Scientist: One glutamine on this target, carbon monoxide dehydrogenase from Gemmatimonadota, sits beside a hydrophobic patch and meets all three helices of a 67-residue minibinder.

The target is: MAGPAHPTPTSTGAPVRIEEKFTVDAPADDVWAFLTDPERVAAALPGAEITEKLDENTWKGGMGVKVGPLNAVYGGTVAFDLDEDARSAIVHAKGQGKAGMGNADMKMTSRVVSLGPSESEVTVEADLRVTGILAQLGRGMMQHVSKKMFKEFTEVLEKELS

The starting binder is: MKYFDLFDPEEQKRFLKIIYYNQKIKESYAKGNPDTELFKEFLGFLNEEEREDFIKQLKEFLEKKLQ

A model of the two together, with the target as the first chain:
């Protein structure tokens, strides 16, 4: 399933499903502007970074994972498909890790809906497929850490926009 | 904050254990002295889907190492 240095076919196993919904005390336009700025989003996600803009809708980035003697880095690309009128986005991310960490593939759909002049609702639905060491952690651990990651993200978002 | 820090202490222990198994099993097979007991122990730790993935990765690792 997982491949070597060049791109390989994605995993065929069931994805880790991520579904989150939260409110933000900010106007929808402000929330949307934050969510469509890849560098701001990456800065709000633990361990993530954007390293290069490849074209209008595609960026290069990564995530570092240091665990004891293991110093693994995931590197890959993220591509955005935005619908400004609907305040919705489709995000495709693909990454490859070194040292048996495996590959990651994510498709995420997000939407911002106004609930009032200073209140918005954000919904996120994502399918995450991983191989290697991350897959061996198990679906429960991966879902648990995803919830914590979103909690950290929403705290930064609230702080930035309030 | 680092990605690893998002895991609670019990999850961190599991993560480190998985890394240990991966490292030690791969080293033993690469040296031609397979630790089959550690391998069986790790397979018992994984579910079926995870076992298939690990076995595939071990084969790929050994293929590169023994070239």
């Amino acid at each position: 399933m997982a491949g070597p240095a060049h791109p390989t076919p994605t995993s065929t196993g069931a994805p880790v499903r991520i579904e989150e919904k939260f409110t933000v005390d900010a106007p929808a336009d402000d929330v949307w502007a934050f969510l469509t700025d890849p560098e701001r989003v990456a800065a709000a996600l633990p361990g993530a970074e954007i390293t290069e803009k490849l074209d209008e809708n595609t960026w290069k980035g990564g995530m570092g994972v240091k665990v004891g003697p293991l110093n693994a880095v995931y590197g890959g690309t993220v591509a955005f498909d935005l619908d400004e009128d609907a305040r919705s986005a489709i995000v495709h991310a693909k990454g490859q890790g070194k040292a048996g960490m495996g590959n990651a593939d994510m498709k995420m759909t997000s939407r911002v809906v106004s609930l009032g002049p200073s209140e918005s609702e954000v919904t996120v639905e994502a399918d995450l497929r991983v191989t290697g060491i991350l897959a061996q952690l198990g679906r429960g651990m991966m879902q648990h850490v995803s919830k914590k990651m979103f909690k950290e993200f929403t705290e930064v978002l609230e702080k930035e926009l309030s | 904050m680092k990605y690893f820090d998002l895991f609670d202490p019990e999850e961190q222990k599991r993560f480190l254990k998985i890394i240990y198994y991966n490292q030690k099993i791969k080293e033993s097979y690469a040296k031609g002295n397979p630790d089959t007991e550690l391998f069986k122990e790790f397979l018992g730790f994984l579910n079926e889907e995870e076992r298939e993935d690990f076995i595939k990765q071990l084969k790929e690792f050994l293929e590169k190492k023994l070239q």

Colleague: That is Gln136. Every structure and outcome here is computed, not measured. Mutations are in the binder, and the residues they touch are the target's. Each mutant is made from and compared with the reference, the best design so far.

Scientist: Could glutamine 23 to lysine with phenylalanine 54 to asparagine cost the binder some grip? Gln23 has no steady contact, and Phe54 grazes Gln136.

Colleague: Yes, the predicted grip loosens sharply, and no reliable pose emerges. Phe54 may support the binder's fold, though either mutation could be responsible.

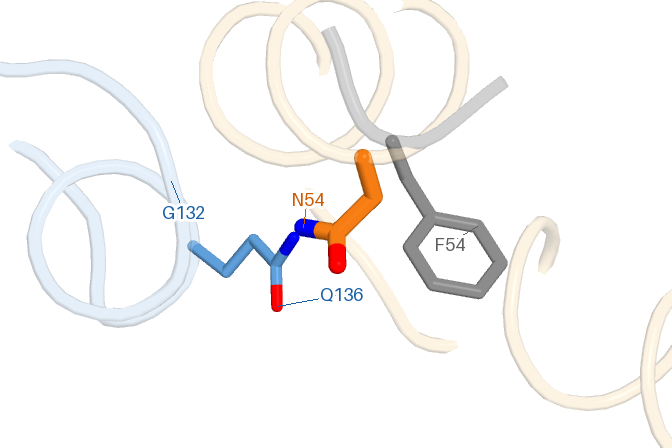
Phenylalanine 54 to asparagine on the reference pose, old side chain gray, new orange, and target Gly132 and Gln136 blue. Here and below, any dashes link polar atoms that lie close in one sampled model; only those that persist from model to model count as bonds in the text.

Scientist: Say what glutamate 50 to aspartate does to the interaction. Glu50, in helix 3, rests against Gln136.

Colleague: It greatly loosens the modelled interaction, leaving no convincing pose. The charge is unchanged, so reach or helix stability may matter.

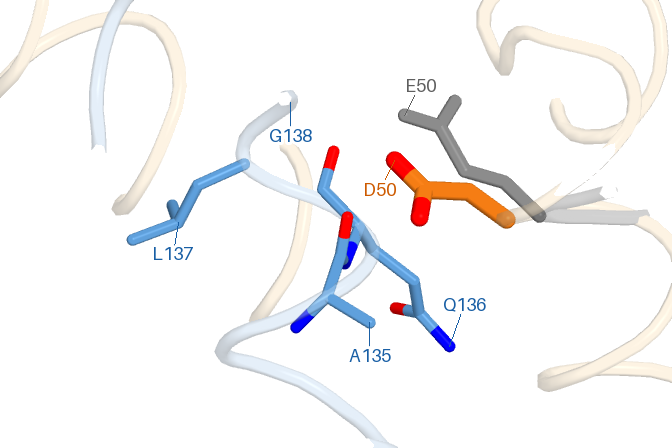
Glutamate 50 to aspartate on the reference pose, near target Ala135 and Gln136.

Scientist: With isoleucine 19 to valine and phenylalanine 39 to leucine, is the binder stronger or weaker? Ile19, in helix 1, touches Val67 and Leu70; Phe39, in helix 2, has no steady contact.

Colleague: Stronger, by prediction, so this becomes the reference. Val19 keeps both contacts and adds Ile133, while Leu39 stays off the target. Valine may fit more snugly, but neither mutation is tested alone.

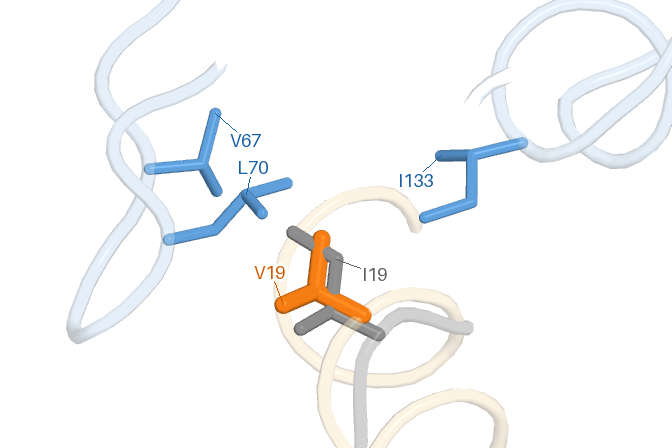
Isoleucine 19 to valine, with target Val67, Leu70 and Ile133.

Scientist: Could leucine 46 to lysine with aspartate 53 to arginine cost some grip? Loop residue Leu46 touches Gln136; Asp53 touches Thr131 and hydrogen-bonds to Gly132's backbone.

Colleague: Yes, the computed grip is far looser, with no dependable pose. Arginine cannot replace aspartate as a hydrogen-bond acceptor, which may contribute.

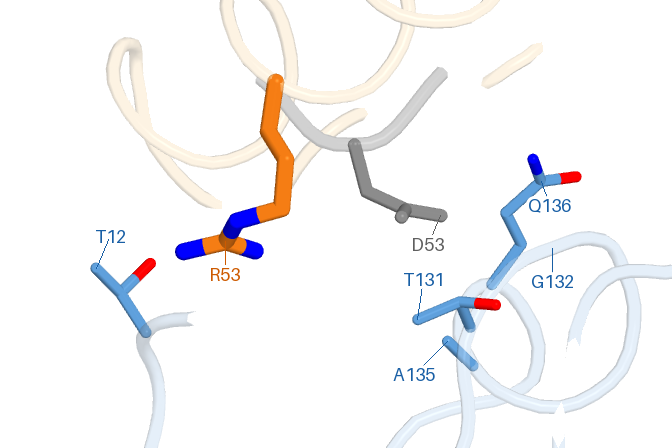
Aspartate 53 to arginine on the reference pose, near target Thr131 and Gly132.

Scientist: Say what isoleucine 18 to valine, threonine 36 to isoleucine and glutamate 50 to glutamine do together. Ile18 touches Ile133, Gln136 and Leu137, Thr36 nothing steadily, and Glu50 Gln136.

Colleague: They loosen the predicted interaction. Val18 keeps those partners, Ile36 has none, and Gln50 hydrogen-bonds to Ala135's backbone. The lost charge is one suspect.

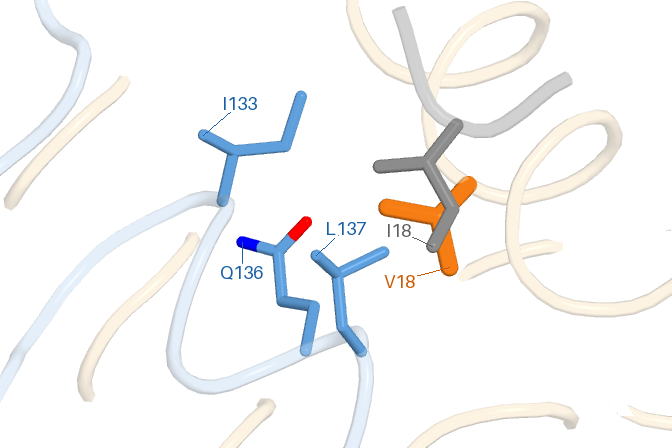
Isoleucine 18 to valine, with target Ile133, Gln136 and Leu137.

Scientist: Would leucine 46 to alanine with phenylalanine 54 to tyrosine make a stronger or weaker binder? Both old residues meet Gln136, Phe54 only faintly.

Colleague: Much weaker in the prediction, with no settled pose. A shrunken side chain or an added hydroxyl might disturb packing.

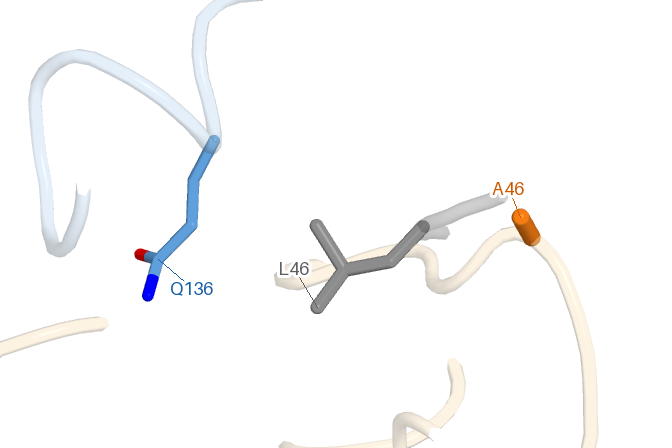
Leucine 46 to alanine on the reference pose, near target Gln136.

Scientist: Could isoleucine 18 to valine and threonine 36 to isoleucine, now with leucine 62 to isoleucine, cost some grip? Only Ile18 has steady partners: Ile133, Gln136 and Leu137.

Colleague: No, the modelled grip tightens, and all three carry forward. Val18 retains its contacts, while binder Glu50 gains Gly138 and binder Asp53 hydrogen-bonds to Gln136. That casts further suspicion on the earlier Gln50.

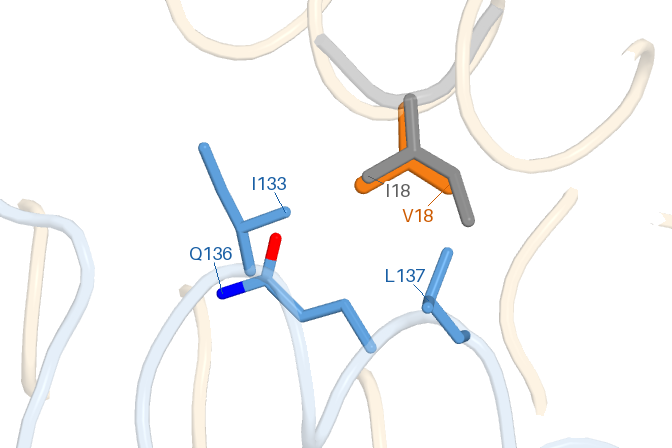
Isoleucine 18 to valine, beside target Ile133, Gln136 and Leu137.

Scientist: Say what proline 9 to lysine, glutamate 50 to glutamine and glutamate 60 to lysine do. Only Glu50 steadily touches the target, at Gln136 and Gly138.

Colleague: They greatly loosen the computed interaction. Gln50 bonds to Ala135's backbone, and neither lysine finds a partner. The shift toward positive charge may be unfavorable.

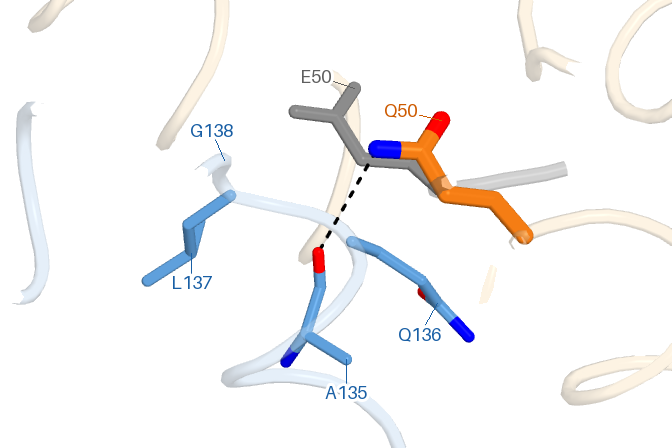
Glutamate 50 to glutamine, with target Ala135, Gln136 and Gly138.

Scientist: Stronger or weaker with phenylalanine 4 to serine, leucine 6 to lysine and phenylalanine 15 to tryptophan? Phe4 touches Val67; Leu6 touches Pro46, Val145 and Met149, its backbone bonding to Lys148; Phe15 touches Val67, Ile133 and Leu137.

Colleague: Far weaker, by prediction, and the pose is unresolved. Polar side chains probably suit this greasy surface poorly, and tryptophan may crowd it.

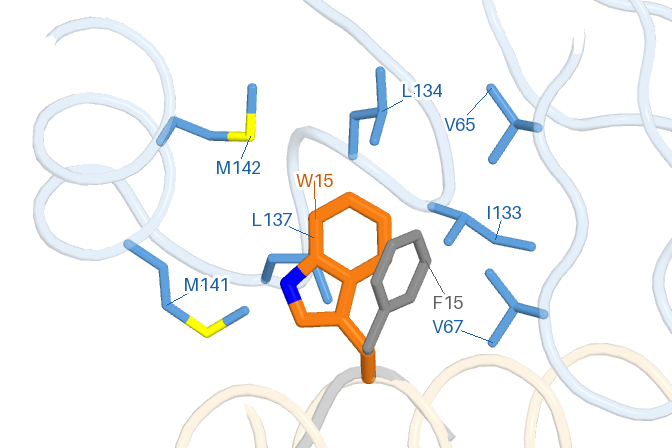
Phenylalanine 15 to tryptophan on the reference pose, near target Val67, Ile133 and Leu137.

Scientist: Could lysine 26 to leucine with glutamate 50 to glutamine cost some grip? Lys26, in helix 1, brushes Gly100; Glu50 touches Gln136 and Gly138.

Colleague: Yes, the predicted grip loosens. Leu26 has no steady partner, Gln50 keeps only Gln136, and binder Asp53 loses its bond to Gln136, perhaps weakening that polar cluster.

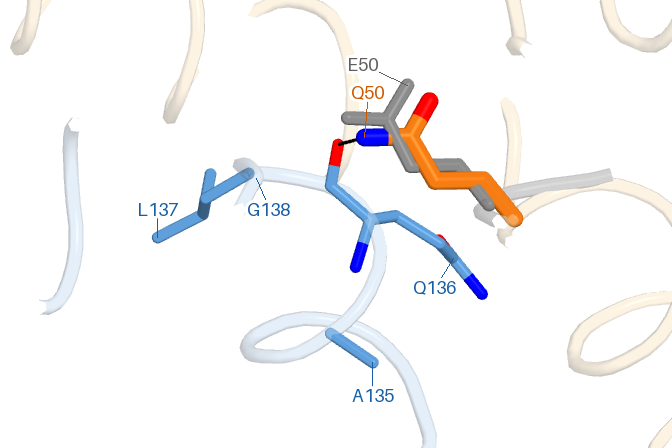
Glutamate 50 to glutamine, beside target Gln136 and Gly138.

Scientist: Say what lysine 26 to leucine, beside target Gly100, does alone.

Colleague: It tightens the modelled interaction and becomes the reference. Binder Gln57 gains a hydrogen bond to Gln136, but Leu26 makes no lasting contact, so the benefit looks indirect. This pins the previous loss on Gln50.

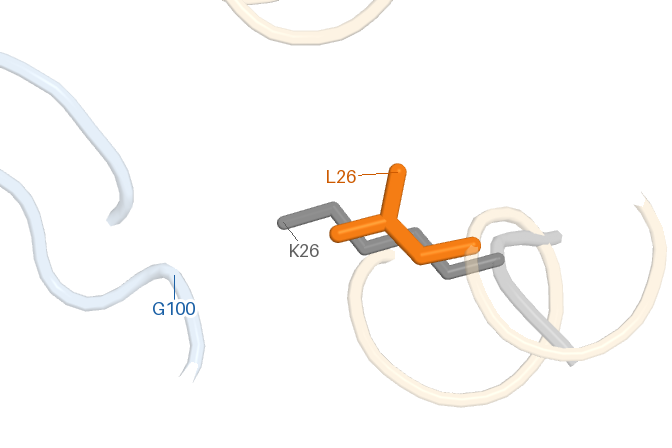
Lysine 26 to leucine, with target Gly100.

Scientist: Would glutamate 63 to glutamine make a stronger or weaker binder? Glu63, in helix 3, lies off the interface.

Colleague: Neither; predicted binding is comparable, and the reference stays. Gln63 also lacks a partner, which probably explains it.

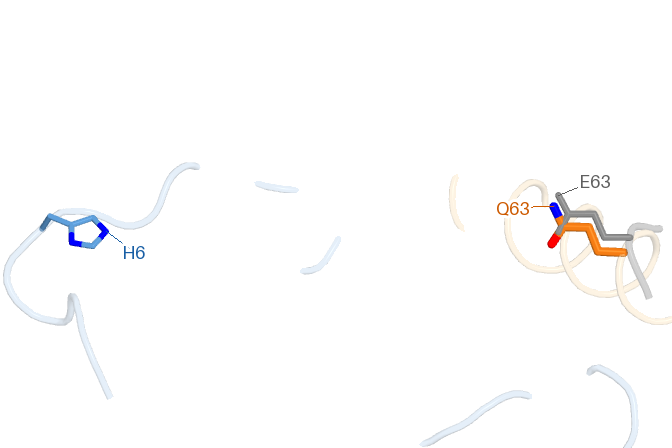
Glutamate 63 to glutamine, with target His6.

Scientist: Could glutamate 49 to arginine cost some grip? Glu49, in helix 3, forms a salt bridge with Arg139.

Colleague: Yes, the computed grip loosens. Arg49 still lies against Arg139, so repulsion likely replaces attraction.

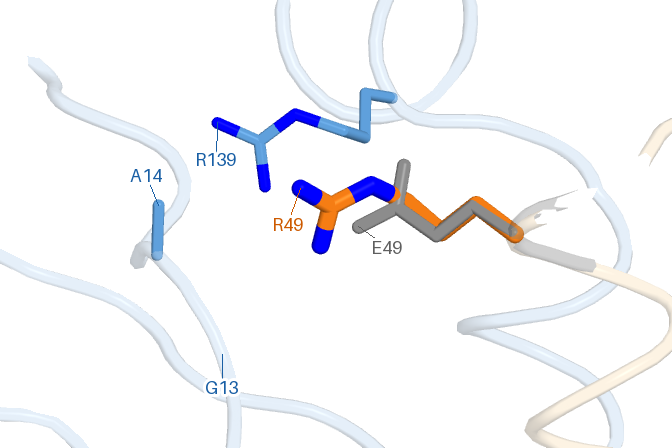
Glutamate 49 to arginine, with target Arg139.

Scientist: Say what tyrosine 3 to phenylalanine, glutamate 52 to lysine and phenylalanine 54 to tyrosine do. Tyr3 touches Met63, Val65, Val145 and Met149, Glu52 grazes Thr12, and Phe54 touches Gln136.

Colleague: They sharply loosen the predicted interaction. Both rings keep their partners and Lys52 has none, while binder Phe7 and Phe15 lose hydrophobic contacts. The contacts don't reveal which mutation is responsible.

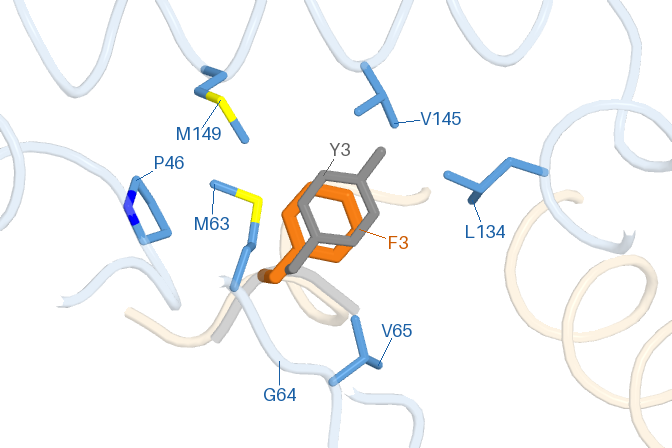
Tyrosine 3 to phenylalanine, with target Met63, Val65, Val145 and Met149.

Scientist: Stronger or weaker with phenylalanine 4 to leucine? Phe4, in the opening loop, leans on Val67.

Colleague: Weaker, as modelled. Leu4 meets Pro46, Val65 and Met149 and forms backbone hydrogen bonds with Gly64 and Lys66. Binder Tyr3, Leu6 and Phe7 each lose a partner, so the rearranged loop may sacrifice more than it gains.

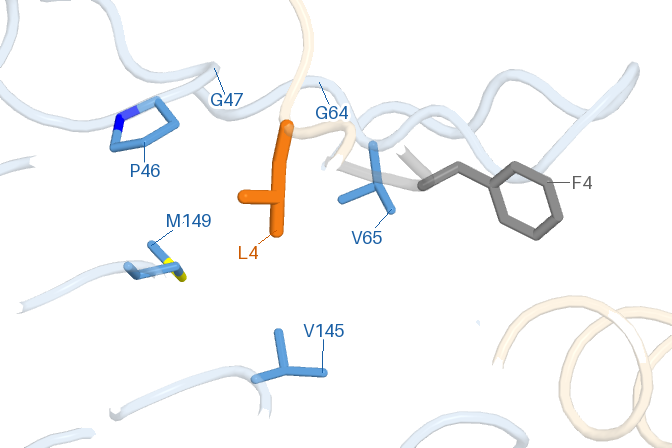
Phenylalanine 4 to leucine, the reference overlaid on the new pose, with target Pro46, Val65 and Met149.

Scientist: Could asparagine 22 to tyrosine with glutamine 57 to threonine cost some grip? Both old residues hydrogen-bond to Gln136; Asn22 also touches Ile133, and Gln57 bonds to Gly100's backbone.

Colleague: Yes, the expected grip is far looser, with no trustworthy pose. A bulky ring and a shorter side chain could each break those bonds.

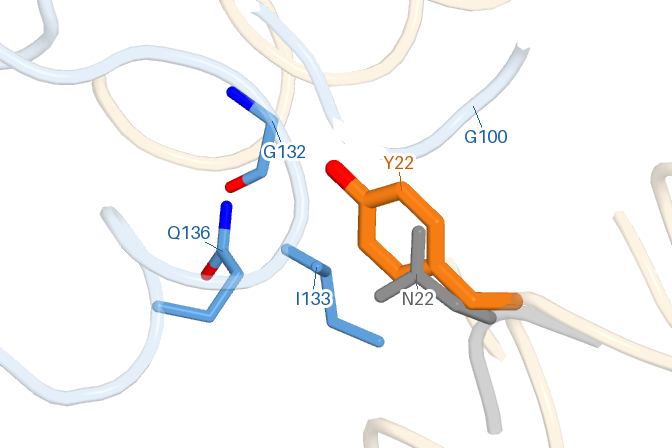
Asparagine 22 to tyrosine on the reference pose, near target Ile133 and Gln136.

Scientist: Which design is best overall?

Colleague: The one carrying Val18, Val19, Leu26, Ile36, Leu39 and Ile62, predicted to bind far better than the start.

Its sequence is: MKYFDLFDPEEQKRFLKVVYYNQKILESYAKGNPDIELLKEFLGFLNEEEREDFIKQLKEFIEKKLQ

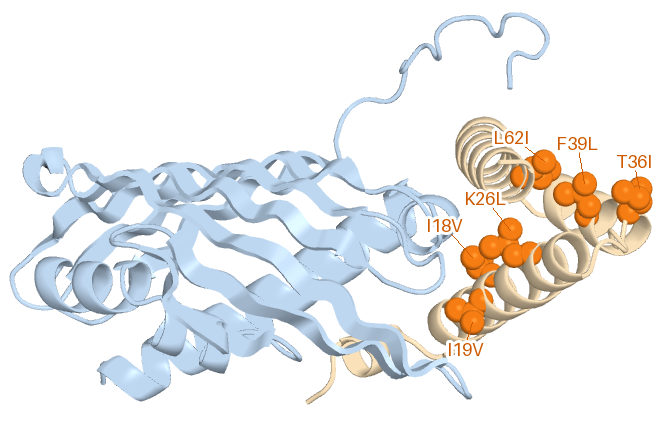
The final complex, target pale blue and binder pale orange, with mutated side chains as orange spheres.

Scientist: What does this target want from a binder?

Colleague: The predictions favor hydrophobic cover around target Val65, Val67, Ile133, Leu137, Val145 and Met149, supplied by binder Tyr3, Phe4, Leu6, Phe7 and Phe15, with compact valines at 18 and 19. Binder Arg14, Asn22, Asp53 and Gln57 surround target Gln136 with hydrogen bonds. Glutamate is favored at binder position 49, facing target Arg139, and at 50, where both length and charge seem to count.

They disfavor arginine at binder position 49, aspartate or glutamine at 50, and leucine at 4. Making the opening loop polar, disrupting those hydrogen bonds, or replacing binder Leu46 or Phe54 also looks risky, though that evidence comes only from combined mutations.